Single and paired mutations in a 66-residue minibinder against an HPt domain-containing protein

The target is an HPt domain-containing protein from the Terrabacteria group.

Target sequence: MGKYFDYKVAMSYLGGLDSLFRKVAGSFLEEYTDFDLKVKKALVEEEASAKDYMNSKLYALLHTLKGITLNLGFKQLYDELLPILASLKSGNYEKEKIASVLNTFDASFKELKEFIF

Starting binder sequence: MTLNETAREILEEIKEGEVDYPYPVMKALLTLPLSEELREDIQEVMEKQEGVSKEEFERLVREANS

Co-folded model of the target and the binder:
Amino acid sequence: MGKYFDYKVAMSYLGGLDSLFRKVAGSFLEEYTDFDLKVKKALVEEEASAKDYMNSKLYALLHTLKGITLNLGFKQLYDELLPILASLKSGNYEKEKIASVLNTFDASFKELKEFIF
Amino acid sequence: MTLNETAREILEEIKEGEVDYPYPVMKALLTLPLSEELREDIQEVMEKQEGVSKEEFERLVREANS
């Protein structure tokens, strides 16, 4: 297990069910291939036309990602997402922190992919 | 296949009796960012197959999203 993916954490949320984990992980790797592009696009668009967080694609993307992180053992990504989501609720765009989350996402995605394949 | 589609497929397997541990699997599914429709379908299966009350289901959803 690497720095960004923790199998034990994933199992604690998925009831110790390796087959369920592999199904969820496989779907995640397929569905989230272009996630960083979606976040970057949303950030650019919402900088140009600020939106309340309830109507923010950026917020929705990051909030949805947070909901998956612990199932996949992405503890660091989870921890980094919490303050960013809180800041977005307050209307604060913390671009450096969002860039850092995307780096953590990429590392987490890569470690999960290496674990599955 | 999306996470929502994968979760739907697993729920259908549960309905058909093809899953050994349906309650723990359904609890795990609730931690995923599922459509409202699918979450409601899970609630129905939990109630019918596991005897989970609506109040207990809502507690499970809150715990899954905390």

Everything below, structures and outcomes alike, was computed by a structural model and never measured, so read the effects as likely but unverified.

1. L3->A, predicted effect: unfavorable for binding. The current lead stayed as it was, which here means the starting design. Binder L3 sits at the start of helix 1, where its side chain packed against V24, S27 and I68 of the target while its backbone hydrogen-bonded to target E31. With alanine there, the model could not place the residue reliably at the interface. Alanine is much smaller than leucine, so it probably left this greasy patch poorly filled.

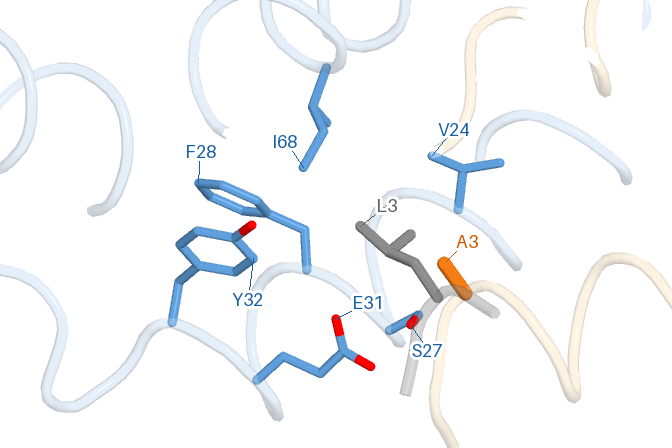
Close-up of L3->A, old side chain gray and new one orange, with target residues V24, S27, F28, E31, Y32 and I68 in blue. The close-ups each come from a single predicted structure, whose polar contacts are dashed; only those that persist from model to model count as bonds in the text.

2. T6->Y was likely, relative to the current lead, detrimental to binding the target, so it was not kept. Binder T6 is one turn further along helix 1. Its side chain packed on target K23 and hydrogen-bonded to target S27. The model gave no trustworthy position for the tyrosine. Tyrosine also carries a hydroxyl, but on a far bulkier side chain, and my inference is that the space suited to threonine could not take it.

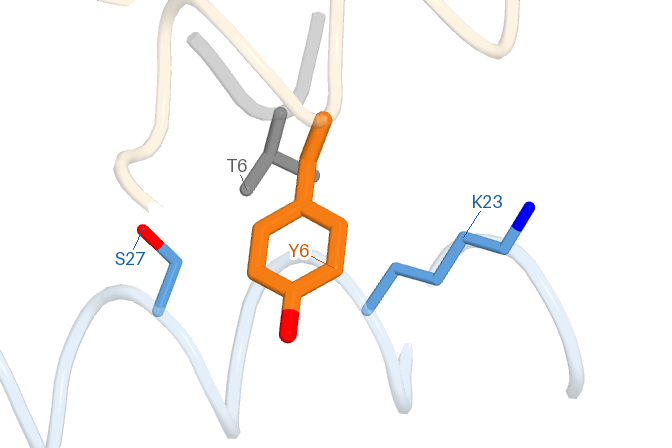
Close-up of T6->Y, with target residues K23 and S27 drawn.

3. The T2->V variant was a predicted drop: it was expected to bind the target worse than the current lead, still the starting design. Binder T2 lies in the loop ahead of helix 1 and packed against target E31. The two side chains are close in size, but valine has no hydroxyl. Next to a charged glutamate, that loss of polarity may be what hurt. The valine's own contacts could not be modelled with confidence, so the reason stays tentative.

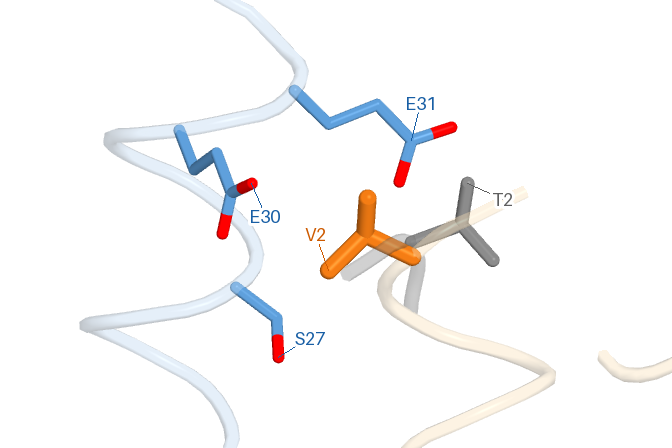
Close-up of T2->V, with target residues S27, E30 and E31 drawn.

4. L3->Y, predicted effect: unfavorable for binding. The lead did not change. This is the same helix 1 position as in round 1, now given a large aromatic side chain instead of a tiny one. Leucine's packing on target V24, S27 and I68 was not replaced by anything the model could place dependably. Tyrosine is bulkier than leucine and has a polar end, so it was probably a poor match for a mostly greasy patch.

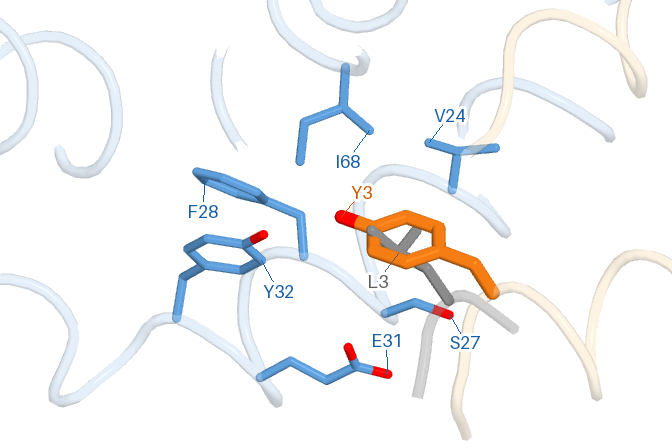
Close-up of L3->Y, with target residues V24, S27, F28, E31, Y32 and I68 drawn.

5. L3->Y/E13->F was likely, relative to the current lead, detrimental to binding the target, and was dropped. Binder E13, further down helix 1, formed a salt bridge with target K23. Phenylalanine has no charge, so it cannot make that pairing. Neither new residue got a dependable placement. L3->Y had already been unfavorable alone, so this pair does not show how much harm, if any, came from E13->F.

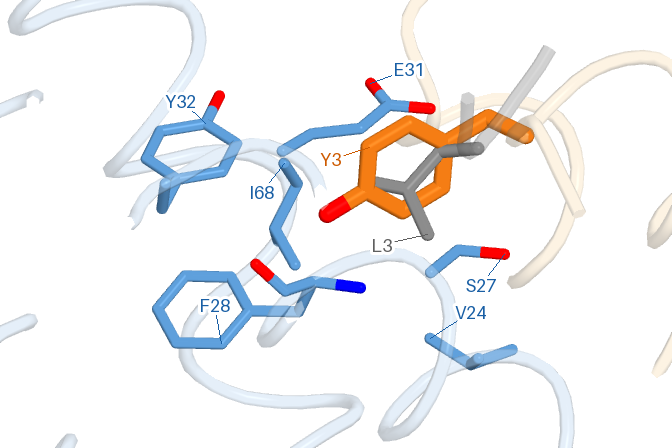
Close-up of the L3->Y part of the pair, with target residues V24, S27, F28, E31, Y32 and I68 drawn.

6. The L3->W variant was another predicted drop, expected to bind the target worse than the starting design, which remained the lead. Tryptophan is the largest side chain available, and it was greasier than the tyrosine tried before it. Even so, the model found no reliable arrangement for it against the target. Alanine, tyrosine and tryptophan had now all been unfavorable here, which suggests that size matters in both directions and that leucine is close to the right volume.

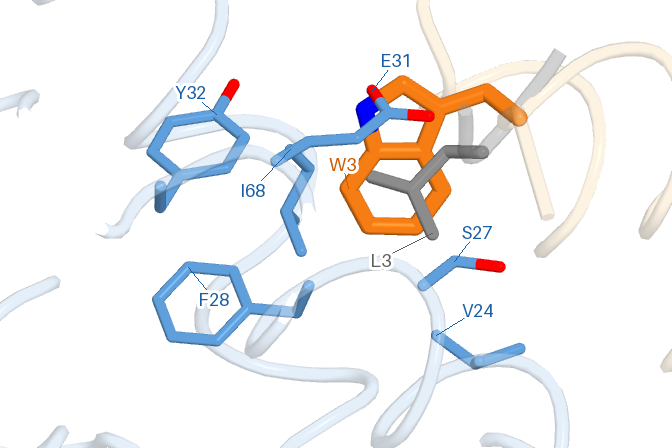
Close-up of L3->W, with target residues V24, S27, F28, E31, Y32 and I68 drawn.

7. N4->H/Y21->N, predicted effect: favorable for binding. Both mutations were carried forward as the new current lead. Binder N4 is in helix 1 and Y21 in a loop, and neither touched the target steadily before or after the change. What shifted was nearby: the backbone of binder M1 gained a hydrogen bond to target S27, and binder L3 now also packed on target F28. The contacts do not say how the mutations led to this, and the two were never separated.

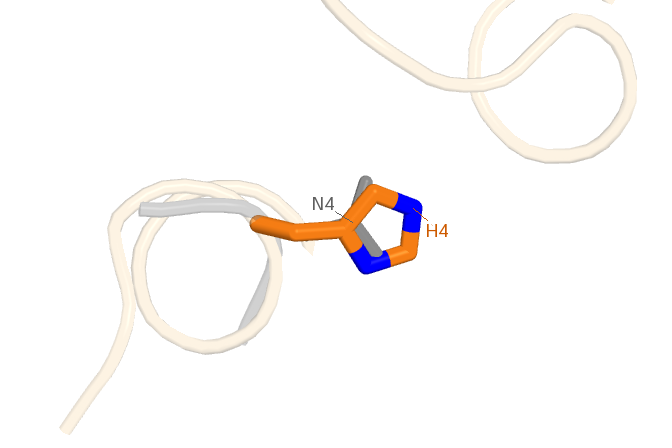
Close-up of N4->H, where no target residue is close enough to be drawn.

8. L32->T was likely, relative to the current lead, neutral for binding the target, so the lead kept its leucine. Binder L32, in the loop after helix 2, packed on target V24 and N71. Threonine, smaller and more polar, kept only a slight contact with N71. Binder A28 also lost its packing on target L14. Against that, binder L3 reached target Y32, the A28 backbone hydrogen-bonded to N71, and the T31 side chain hydrogen-bonded to the backbone of target G67. These gains may have offset the losses.

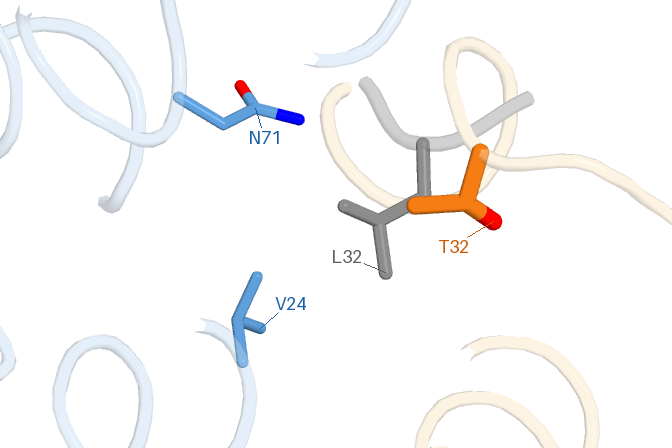
Close-up of L32->T, with target residues V24 and N71 drawn.

9. The L3->I/A28->R variant was predicted to bring no gain and no loss, and the current lead was kept. At position 3, isoleucine held on to target S27, F28 and I68 and the backbone hydrogen bond to E31, trading V24 for Y32. It is about as big and greasy as leucine, which probably explains why it was placed well. In helix 2, A28 had packed on target L14; the arginine packed on both Y13 and L14 and hydrogen-bonded to N71. The added contacts brought no predicted benefit overall.

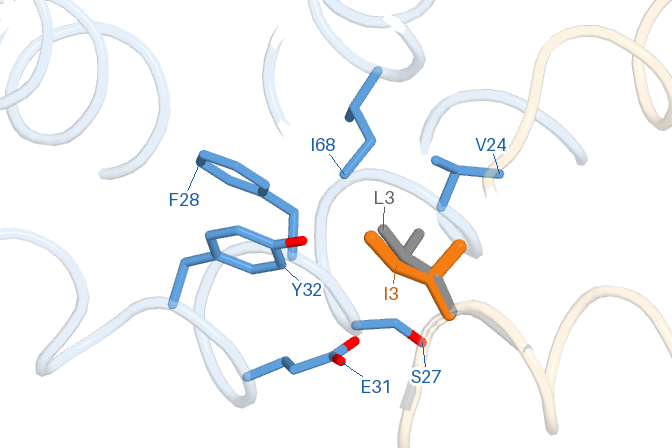
Close-up of the L3->I part of the pair, with target residues V24, S27, F28, E31, Y32 and I68 drawn.

10. L29->K/L32->P, predicted effect: strongly unfavorable for binding. The lead was unchanged. Binder L29, in helix 2, had only a slight contact with target L20, while L32 packed on V24 and N71. Neither replacement could be placed with any confidence. L32->T had been neutral, so losing leucine at 32 is not enough to explain this. A charged lysine facing a greasy area, a rigid proline in the loop, or both could be to blame.

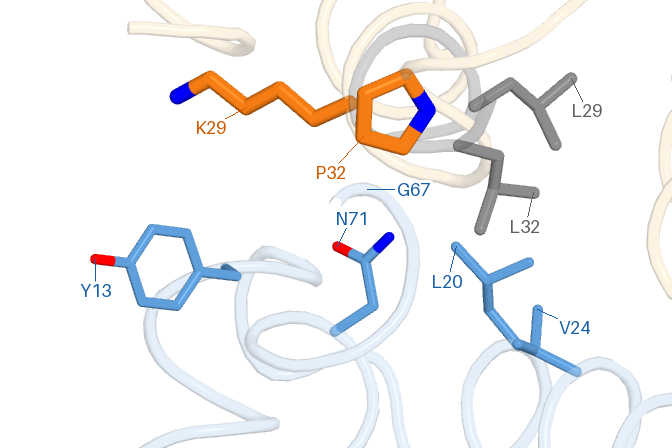
Close-up of L32->P and L29->K laid onto the earlier design's pose, with target residues Y13, L20, V24, G67 and N71 drawn.

11. L29->F was likely, relative to the current lead, highly beneficial for binding the target, and it became part of the new lead. The phenylalanine itself made only slight contacts, with target L14 and V24 in place of L20. Around it, binder T6 now packed on V24, the A28 backbone hydrogen-bonded to N71, and the T31 side chain hydrogen-bonded to the backbone of G67, while A28 stopped packing on L14. A larger aromatic side chain may have helped settle helix 2, but its own light contacts do not account for so large an effect.

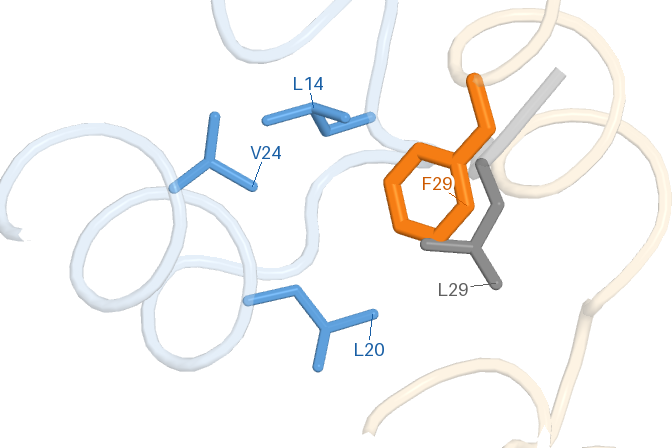
Close-up of L29->F, with target residues L14, L20 and V24 drawn.

12. The E13->D variant was predicted to make no real difference, so the current lead kept its glutamate. Aspartate is one carbon shorter but carries the same negative charge, and it still formed the salt bridge with target K23. The one loss was next door, where binder I10 no longer packed on K23. The likely reading is that the charge matters more here than the exact length of the side chain.

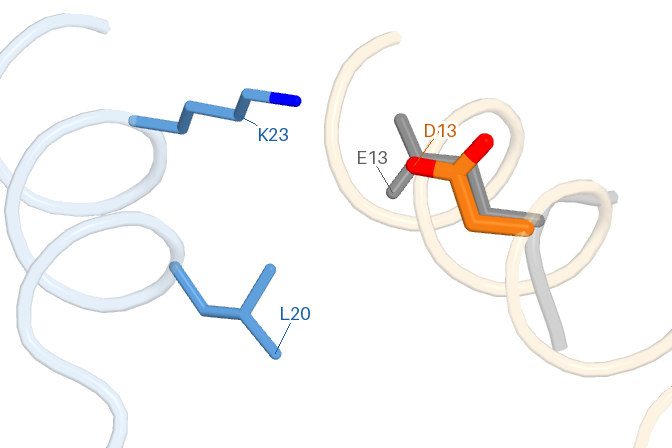
Close-up of E13->D, with target residues L20 and K23 drawn.

13. L34->I, predicted effect: favorable for binding. It was carried forward, joining N4->H, Y21->N and L29->F in the current lead. Binder L34 sits in the loop after helix 2 and had no steady contact with the target, and neither did the isoleucine. The two side chains are almost the same size and equally greasy. Nothing in the contacts explains the improvement.

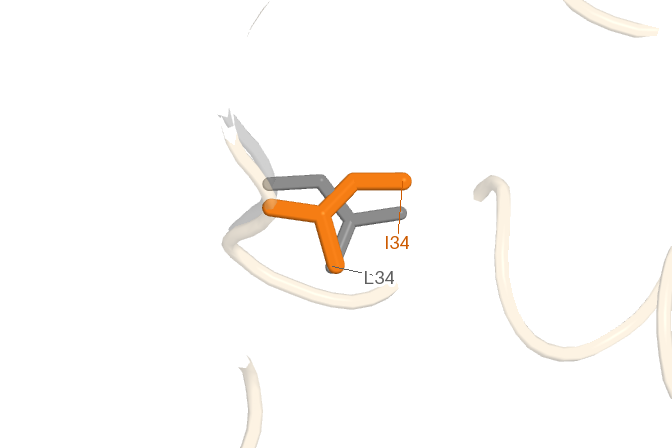
Close-up of L34->I, where no target residue is close enough to be drawn.

14. F29->L was likely, relative to the current lead, neutral for binding the target, so the phenylalanine stayed. This mutation simply undid round 11 in the newer background. F29 had been lightly touching target L14, V24 and N71, and leucine touched nothing steadily. Binder I10 also lost its packing on K23, and A28 its packing on Y13. That the reversal cost so little is a caution: the large gain in round 11 may not belong to phenylalanine in every background.

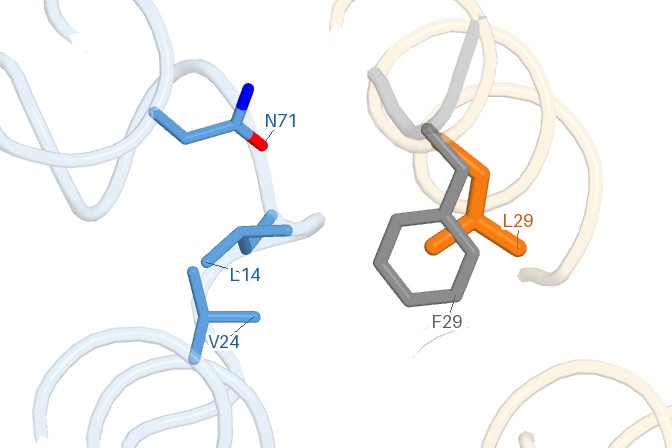
Close-up of F29->L, with target residues L14, V24 and N71 drawn.

15. The L3->N/E13->L variant was a steep predicted drop, expected to bind the target far worse than the current lead, which was retained. By now binder L3 packed on target V24, S27, F28, Y32 and I68, and E13 still held its salt bridge with K23. Asparagine is polar where the surroundings are mostly greasy, and leucine cannot pair with a lysine's charge. Neither new residue was placed reliably. Both changes look unhelpful, but the pair does not divide the damage between them.

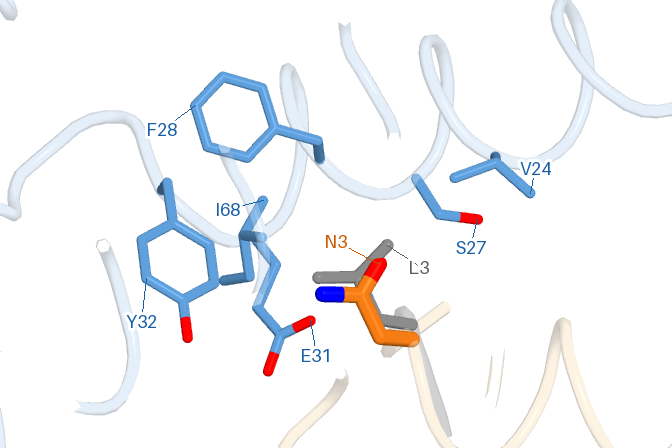
Close-up of L3->N laid onto the earlier design's pose, with target residues V24, S27, F28, E31, Y32 and I68 drawn.

16. T6->V/L32->H, predicted effect: strongly unfavorable for binding. The lead stayed put. Valine still packed on target K23 but lost V24 and the hydrogen bond to S27, since it has no hydroxyl. Histidine packed on V24 and I68 and hydrogen-bonded to N71. Elsewhere, binder L3 lost F28 and Y32, while E9 gained a salt bridge with K23. With several contacts gained as well as lost, the size of the drop is not fully explained, nor can it be pinned on one mutation.

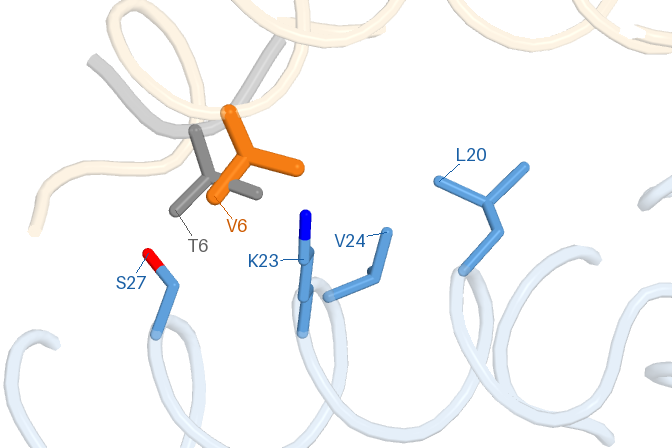
Close-up of the T6->V part of the pair, with target residues L20, K23, V24 and S27 drawn.

17. S66->D was likely, relative to the current lead, neutral for binding the target, and was not adopted. Binder S66 is the last residue of the chain, and its backbone hydrogen-bonded to target K66. The aspartate's backbone made the same bond. An acidic side chain near a lysine might have been expected to help, but no new side-chain contact appeared.

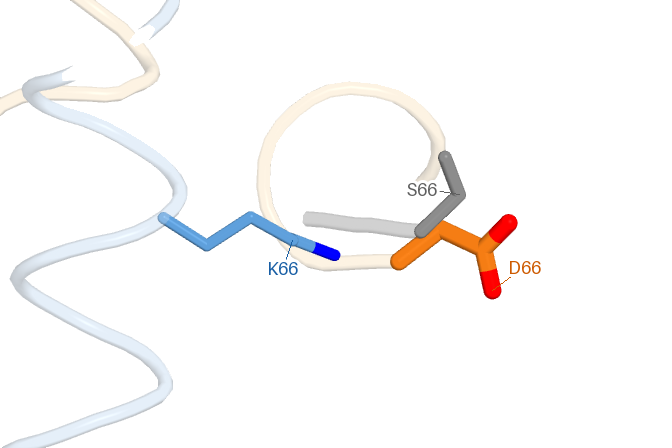
Close-up of S66->D, with target residue K66 drawn.

The overall best was therefore the lead from round 13: the starting design plus N4->H, Y21->N, L29->F and L34->I. It was predicted to bind far better than the start, with a confidently modelled interface.

Final binder sequence: MTLHETAREILEEIKEGEVDNPYPVMKAFLTLPISEELREDIQEVMEKQEGVSKEEFERLVREANS

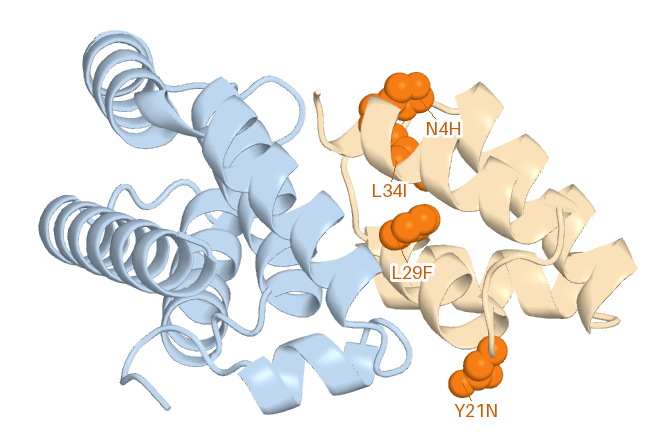
The whole final complex, target pale blue and binder pale orange, with the side chains that differ from the start shown as orange spheres.

What this target wants from a binder, as far as the predictions go, is first a leucine-sized greasy side chain at position 3, set among target V24, S27, F28, Y32 and I68. Alanine, tyrosine and tryptophan were each unfavorable there, and asparagine was part of a very poor pair. Isoleucine was tolerated alongside A28->R. Position 13 favors a negative charge facing target K23: aspartate matched glutamate, while the uncharged replacements appeared only in losing pairs. Threonine is favored at position 6, beside K23, V24 and S27, and at position 2, beside E31. Tyrosine at 6 and valine at 2 were unfavorable, and valine at 6 lost its hydrogen bond within a losing pair.

Around target N71, position 32 accepted threonine, but proline and histidine are best avoided until tested alone. At position 29, phenylalanine or leucine looks safer than lysine, though lysine was only tried together with proline. Binder T31 and P33 also contact the target, at G67, L70 and N71 and at T64 and I68, but were never varied. Finally, N4->H/Y21->N and L34->I were favored without touching the target steadily, so positions away from the interface deserve testing too, with less certainty about why they help.